Mutating a minibinder against an ABC transporter substrate-binding protein

The target was an ABC transporter substrate-binding protein from Gammaproteobacteria, possibly a single domain of it.

Target sequence: MILKLRLAFFCIILASAGTSKASPDQVVKSFHQALLEAMQIGSLEGRKKIIRNAVTKHFHTDTIARISLGRNWRTLEPKEQASYITLMQELIVSTYVSRFDTFNNQKFSVLTQAAITSNRTRVKSLLNTESETVNLDYQLINHKENWLIYDIVANGVSDLSLKRSNYASLFTKGGLEAVKTDIRNTIIKNQDP

Starting binder sequence: MIDFDDLLPNFSADDLDSPRMDPVREAYGPAFAADFDRIIDLALEGNAAAARRFLSSPDFRRRFDEWFPPDDPFGQRLFSAFEQFIEDYG

Folding the sequences together gives this model.
Amino acid sequence: MILKLRLAFFCIILASAGTSKASPDQVVKSFHQALLEAMQIGSLEGRKKIIRNAVTKHFHTDTIARISLGRNWRTLEPKEQASYITLMQELIVSTYVSRFDTFNNQKFSVLTQAAITSNRTRVKSLLNTESETVNLDYQLINHKENWLIYDIVANGVSDLSLKRSNYASLFTKGGLEAVKTDIRNTIIKNQDP
Amino acid sequence: MIDFDDLLPNFSADDLDSPRMDPVREAYGPAFAADFDRIIDLALEGNAAAARRFLSSPDFRRRFDEWFPPDDPFGQRLFSAFEQFIEDYG
């Protein structure tokens, strides 16, 4: 007589509603999933919607904006600060829409997570494409119990460091409006392949 | 004595929150790493006042002088880089 064993088929889905937030590696995985979903959408506006939702949810755009201007940030009036944060969000959205415009078998892999402090964590990851492997390392900060991305380091190059350097030069030459004009031009270029 | 000029030529305050600084952060044990990381945390949170209070505290200054004698050029550069990081990003 053959005894049939039926193994339990489902783990109970852990409900984490309202009490805990995503861990740093879960934030990065969620962002990667949004990029994969966006790459399967044919329309620019559809991709922008998916990526804007992910950036709003997972990026600390306030900190990115402030740090991108360094000490010049404190010379801005509050409404200038608010408008610059909004423009920075659209820059980030347009950048990822442009970089991830078509699915060509890209694969994201989270490798490790290492706490720096209780409030800062690094998540190392890989992007595999048909032609190369890119190290995508994320720096996240804990803000009010939410882990939020404030820098992405692609093959050792910090996106936030590039912004700091470029915008410091532009601000010296033509103030906030020079920086904002450069950002607007970059957004237009990112949306006009 | 570690020669950080060979490891980190031309570092600036803008490098302090990057993995490029890991050799410095890790060079003098967990207490130094904790102090380094505390300064960066406070600045990135926008809390310049607390970061300056920590940097100027007698306890921190004494520990810093133990890691870097007062006439050590690298220690002088690192301390100035902390001050600049707080001013720029705190």

All structures and effects on binding described here were computed rather than measured.

The first variant carried p.Ile40Arg, and its predicted binding was far weaker than that of the starting design. Ile40, in the binder's second helix, had rested against the target's Arg120. With arginine there, the complex could not be modelled reliably, plausibly because a nonpolar contact had given way to two neighbouring positive charges.

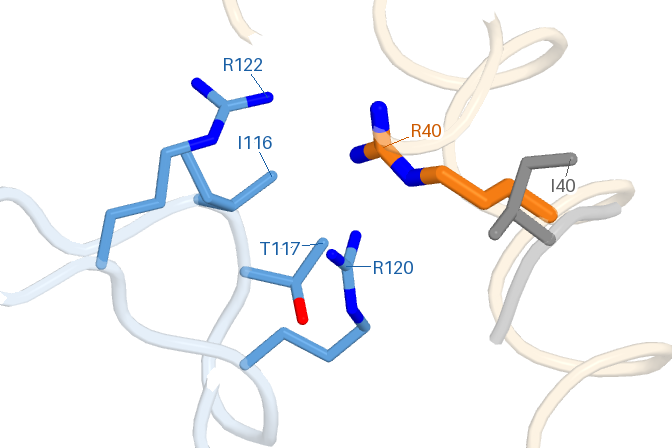
The p.Ile40Arg site near the target's Thr117, Arg120 and Arg122, with the old side chain in gray, the new one in orange and target residues in blue. These views use one predicted model apiece and draw its polar contacts as dashes; the text goes by what most predictions agree on, which may be fewer bonds.

One turn along that helix, p.Leu44Arg also made predicted binding much weaker. The leucine had lain against the target's Ile67 and Tyr150, while its backbone hydrogen-bonded to the target's Arg66. No trustworthy binding mode emerged for the variant. A charge is probably hard to accommodate on this hydrophobic patch, especially one flanked by arginines.

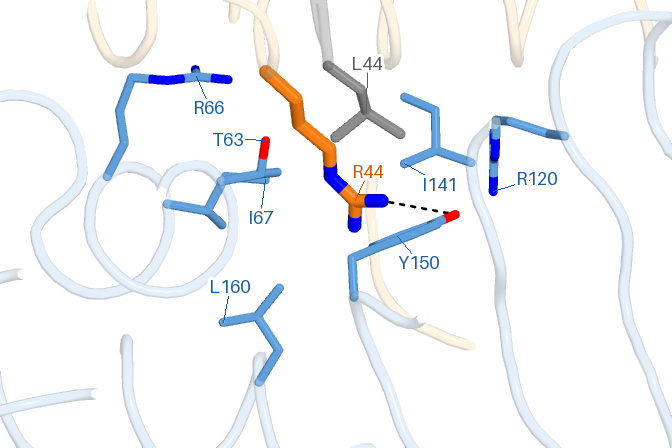
The p.Leu44Arg site with the target's Arg66, Ile67, Arg120 and Tyr150.

With p.Leu44Gln, predicted binding was weaker than at the start. Glutamine kept the backbone bond to the target's Arg66 and the contact with Ile67 but lost Tyr150, and the binder's Pro19 came away from the target's Arg122. A neutral polar group thus seemed less disruptive than a charge, though still a poor substitute for leucine.

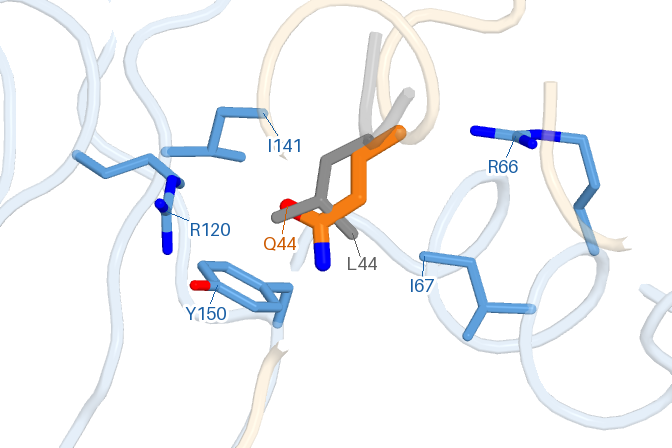
The p.Leu44Gln site with the target's Arg66, Ile67 and Tyr150.

Predicted binding became far weaker with p.Asp37Tyr, also in the second helix. The aspartate had sat against the target's Ile116 and Thr117, holding Arg120 through a salt bridge and a backbone hydrogen bond. The variant could not be placed on the target with confidence. Losing the charge was a likely cause, and the bulky ring may have added to it.

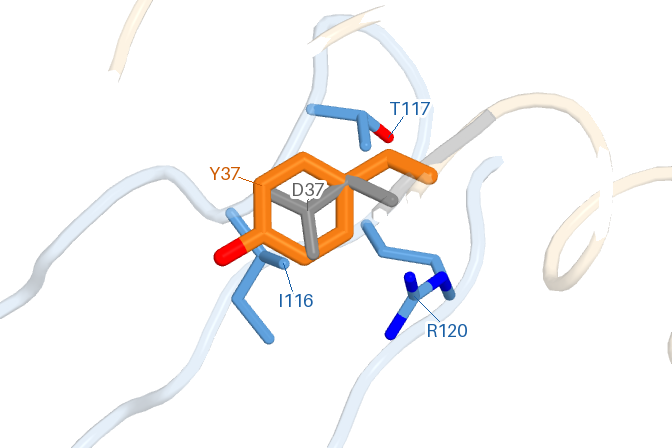
The p.Asp37Tyr site with the target's Ile116, Thr117 and Arg120.

In the first helix, p.Arg25Glu gave much weaker predicted binding. Arg25 had been close to the target's Arg122, a like-charge pairing that glutamate might have been expected to relieve. Instead, no reliable complex was obtained, and the starting contacts did not explain why.

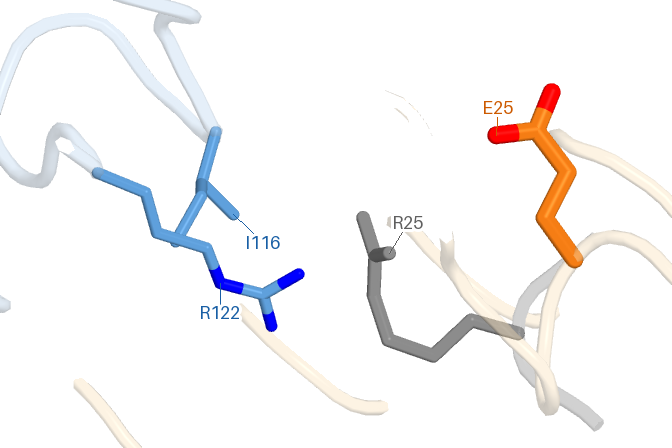
The p.Arg25Glu variant laid onto the earlier design's pose, with the target's Ile116 and Arg122.

The mutation p.Asp88Arg, in the fifth helix, left predicted binding about the same. Asp88 had formed a salt bridge and a backbone-to-backbone hydrogen bond with the target's Arg71. Arginine preserved the backbone bond but brought like charges together. Meanwhile the binder's Glu87 picked up a salt bridge to Arg71, which may have compensated. The starting design remained the current lead.

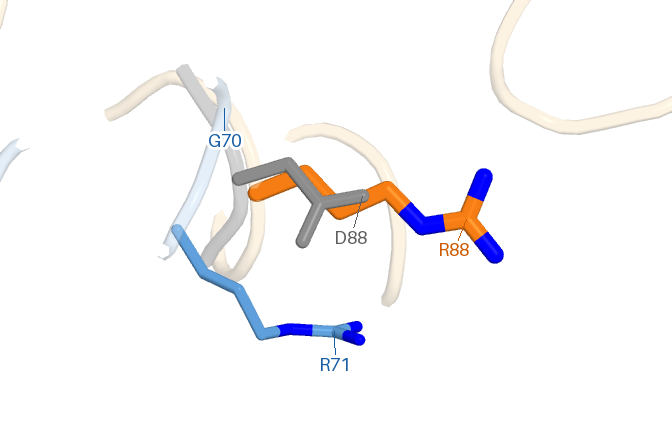
The p.Asp88Arg site with the target's Gly70 and Arg71.

At the same position, p.Asp88Glu made predicted binding far stronger, and this variant became the current lead. Where aspartate had engaged only the target's Arg71, glutamate lay against both Arg71 and Arg164, formed salt bridges with both, and hydrogen-bonded to the Arg71 backbone. The extra methylene probably supplied the reach.

The binder's loop around Asp17 changed partners too. Asp14 lost its backbone bond to the target's Arg164, and Asp17 moved its salt bridge from Arg164 to Arg120. Asp17 also traded a backbone bond with the target's Gln139 for side-chain hydrogen bonds to Gln139 and Tyr150.

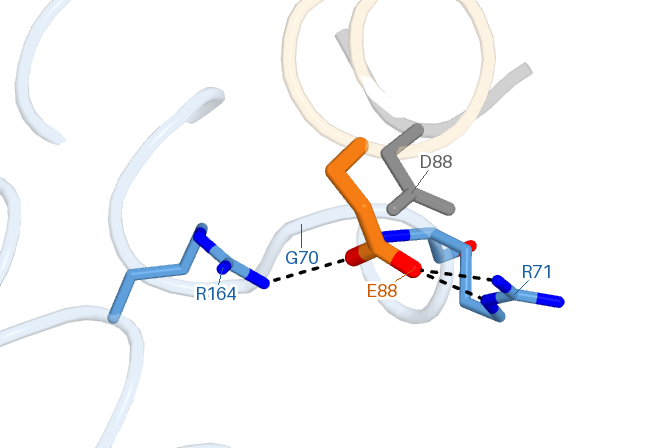
The p.Asp88Glu site with the target's Gly70, Arg71 and Arg164.

Adding p.Pro19Tyr in the first helix yielded stronger predicted binding, and the mutation joined Glu88 in the current lead. Proline had touched only the target's Arg122, whereas tyrosine extended across Arg122, Lys124 and Asp137. A broad ring is well suited to lying over the long side chains of an exposed strand surface, which may account for the gain. Elsewhere, the binder's Asp17 regained its backbone bond to the target's Gln139 and the binder's Tyr89 hydrogen-bonded to the target's Ser161, although Leu44 lost a contact with the target's Arg120.

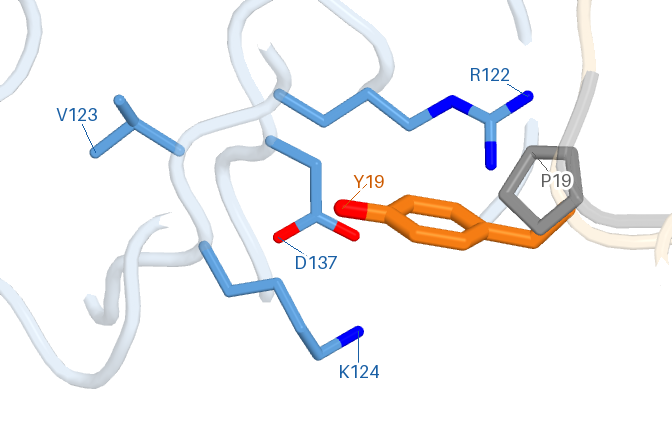
The p.Pro19Tyr site with the target's Arg122, Lys124 and Asp137.

Together, p.Tyr19Gly and p.Glu88Asp left predicted binding weaker than in the current lead. Glycine only grazed the target's Arg122, giving up the surface that tyrosine had covered. Aspartate still touched the target's Arg164 but no longer formed salt bridges with it or with Arg71. Both losses agreed with the earlier variants, though their shares could not be separated.

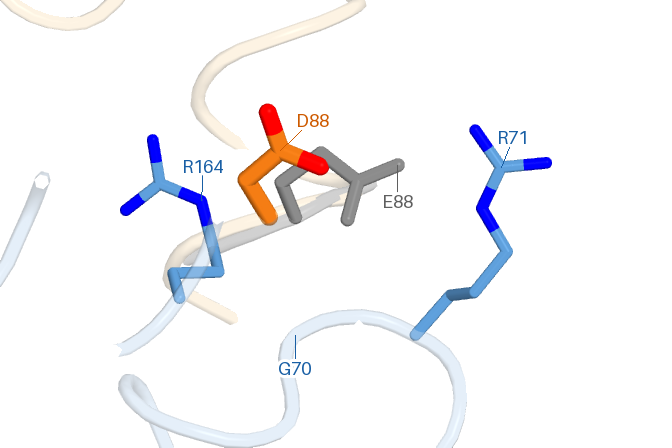
The p.Glu88Asp site with the target's Gly70, Arg71 and Arg164.

Predicted binding was essentially unchanged by the loop mutation p.Ala13Leu, and the current lead stayed as it was. Alanine had made no lasting contact, and leucine merely brushed the target's Arg164. The neighbouring Asp14 gained contact and a hydrogen bond with the target's Ser161. Perhaps offsetting this, the binder's Tyr89 lost its bond to Ser161, its Glu88 fitted less closely against Arg164, and its Arg25 lost a bond to the backbone of the target's Ile116.

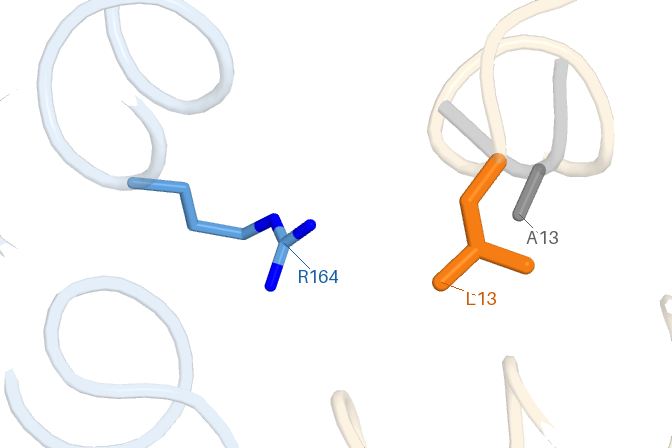
The p.Ala13Leu site with the target's Arg164.

At the binder's C-terminus, p.Gly90Gln led to far weaker predicted binding. The glycine backbone had hydrogen-bonded to the target's Arg66, while glutamine made only glancing contact with Arg66, Gly70, Trp73 and Arg74. The binder's Glu87 lost its backbone bond to Arg74, and more distant links from Asp17 to the target's Arg120 and from Arg25 to the target's Ile116 disappeared. Glycine's small size and conformational freedom may have let the chain end settle against this target helix.

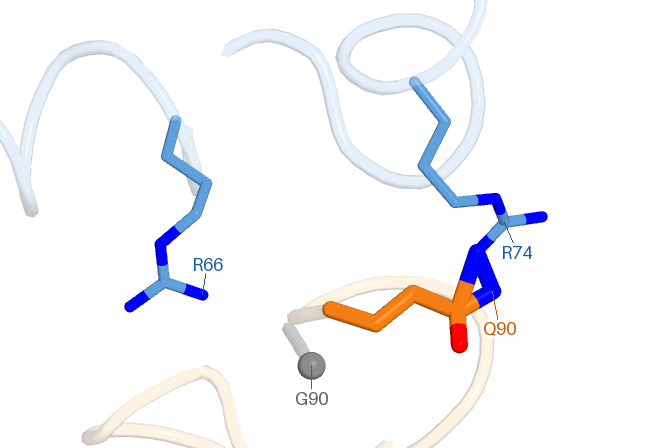
The p.Gly90Gln site with the target's Arg66 and Arg74.

A variant combining p.Asp41Glu and p.Glu45Arg in the second helix was also much weaker in predicted binding. Glu41 kept the aspartate's hydrogen bond to the target's Thr117 and added one to Asn119, but it touched Arg120 without the former salt bridge. Glu45 had only skimmed the target's Arg66 and Asn119, whereas Arg45 reached Ile141 and bonded to the backbone of Asn142. The binder's Tyr89 lost its bond to the target's Ser161. The broken salt bridge or the added positive charge may have outweighed the new contacts, but neither mutation was tested alone.

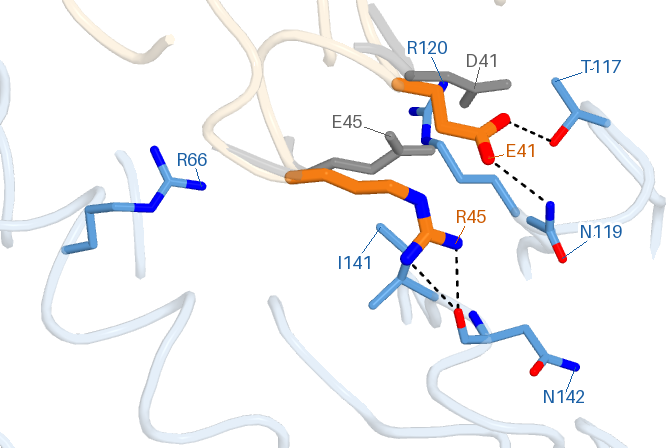
The p.Asp41Glu and p.Glu45Arg sites with the target's Arg66, Thr117, Asn119, Arg120, Ile141 and Asn142.

When p.Ala13Leu was paired with p.Trp67Tyr in the fourth helix, predicted binding was stronger, and both mutations entered the current lead. Neither position held a persistent contact with the target before or after. The surrounding shifts matched those seen with Leu13 alone, with an added contact between the binder's Asp17 and the target's Tyr150. Since Leu13 alone had been neutral, Tyr67 apparently made the difference, at least alongside Leu13. Its effect was presumably indirect, and the contacts revealed no clear mechanism.

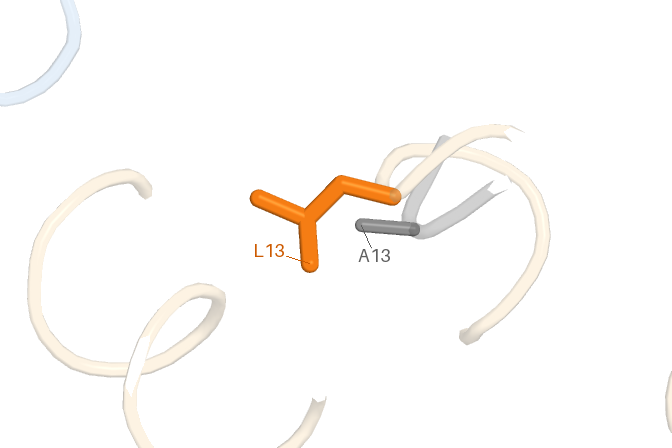
The p.Ala13Leu site, with no target residue close enough to be drawn.

Weaker predicted binding followed p.Ser18Asn, in the loop leading into the first helix. The serine backbone had hydrogen-bonded to the target's Arg122, but asparagine made only marginal contact with Arg122 and Gln139. Both neighbours suffered: Asp17 lost its salt bridge to the target's Arg120 and its contact with Tyr150, and Tyr19 left the target's Lys124. The larger side chain may have nudged the whole segment out of position.

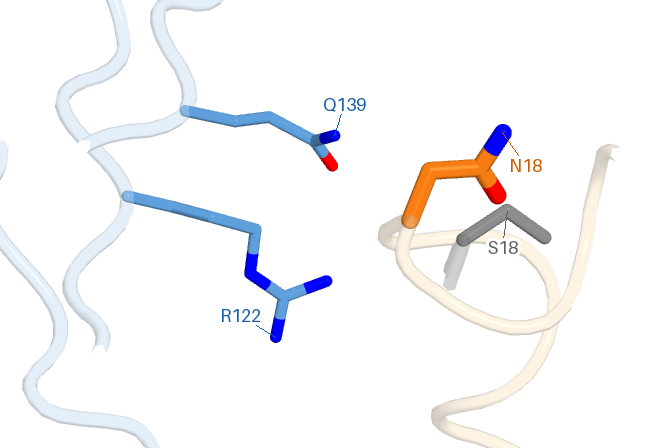
The p.Ser18Asn site with the target's Arg122 and Gln139.

The p.Asp37Ser variant showed far weaker predicted binding than the current lead. Asp37 had still rested on the target's Thr117 and paired with Arg120, and with serine there was no dependable model of the complex. Because a small residue fared as poorly as tyrosine had, the missing carboxylate looked a better explanation than bulk.

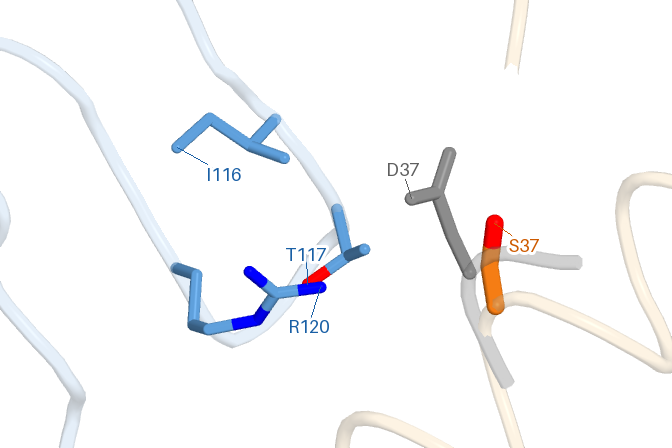
The p.Asp37Ser site with the target's Ile116, Thr117 and Arg120.

Reversing a charge with p.Glu88Lys made predicted binding much weaker. Glutamate had bridged the target's Arg71 and Arg164, and the lysine variant found no convincing position on the target. Arginine had been tolerated here, but it had replaced an aspartate that engaged only Arg71, and the binder's Glu87 had stepped in. Lysine probably cost more because it removed a link to both arginines.

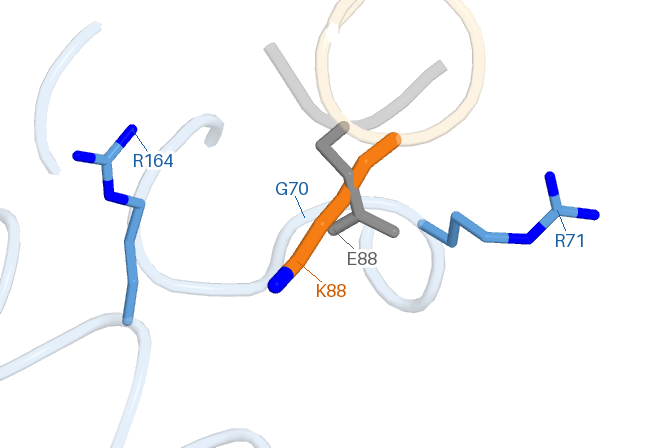
The p.Glu88Lys site with the target's Gly70, Arg71 and Arg164.

With p.Asp22Leu in the first helix and p.Glu87Gln in the fifth, predicted binding was far weaker. Leu22 lost the aspartate's salt bridge to the target's Arg122 and made no lasting contact of its own. Gln87 retained the contact with the target's Arg71 and the backbone bond to Arg74, but not the salt bridge to Arg74. The binder's Ser18 and Tyr19 also let go of the target's Arg122 and Lys124, respectively. Removing acids from this basic surface was the likely cause, though the cost could not be assigned to either mutation.

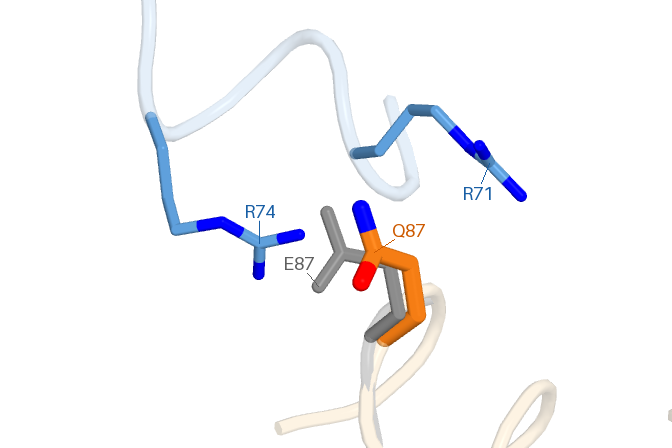
The p.Glu87Gln site with the target's Arg71 and Arg74.

The best design overall carried p.Ala13Leu, p.Pro19Tyr, p.Trp67Tyr and p.Asp88Glu. Its predicted binding was far stronger than that of the starting design, and its interface was modelled with confidence.

Final binder sequence: MIDFDDLLPNFSLDDLDSYRMDPVREAYGPAFAADFDRIIDLALEGNAAAARRFLSSPDFRRRFDEYFPPDDPFGQRLFSAFEQFIEEYG

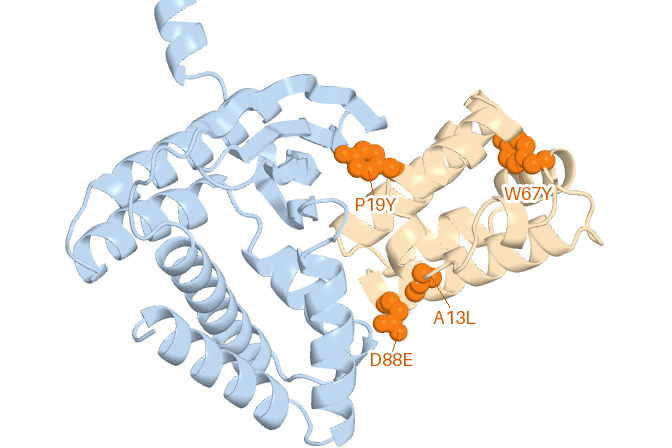
The whole final complex, with the target in pale blue, the binder in pale orange and the side chains that differ from the start as orange spheres.

The predictions favored a binder that met this target's arginines with well-placed acids. The clearest cases were Asp37, paired with the target's Arg120, and Glu88, long enough to span the target's Arg71 and Arg164. The binder's Asp14, Asp17, Asp22, Asp41 and Glu87 completed the network, though none was mutated alone. Between the charges, the models favored nonpolar Ile40 against the target's Arg120, Leu44 against its Tyr150, and an aromatic ring at binder position 19 over its Arg122, Lys124 and Asp137. The binder's Tyr89, never varied, lay against the target's Ile67 and Arg164. Small residues were preferred at binder positions 18 and 90, whose backbones bonded to the target's Arg122 and Arg66.

The predictions argued against removing the key acids, placing charged or polar groups at the nonpolar contacts, and enlarging Ser18 or Gly90. They also showed the limits of reasoning from contacts alone, since the binder's Arg25 was preferred to glutamate despite the like charges nearby, and its Tyr67 appeared to help from outside the interface.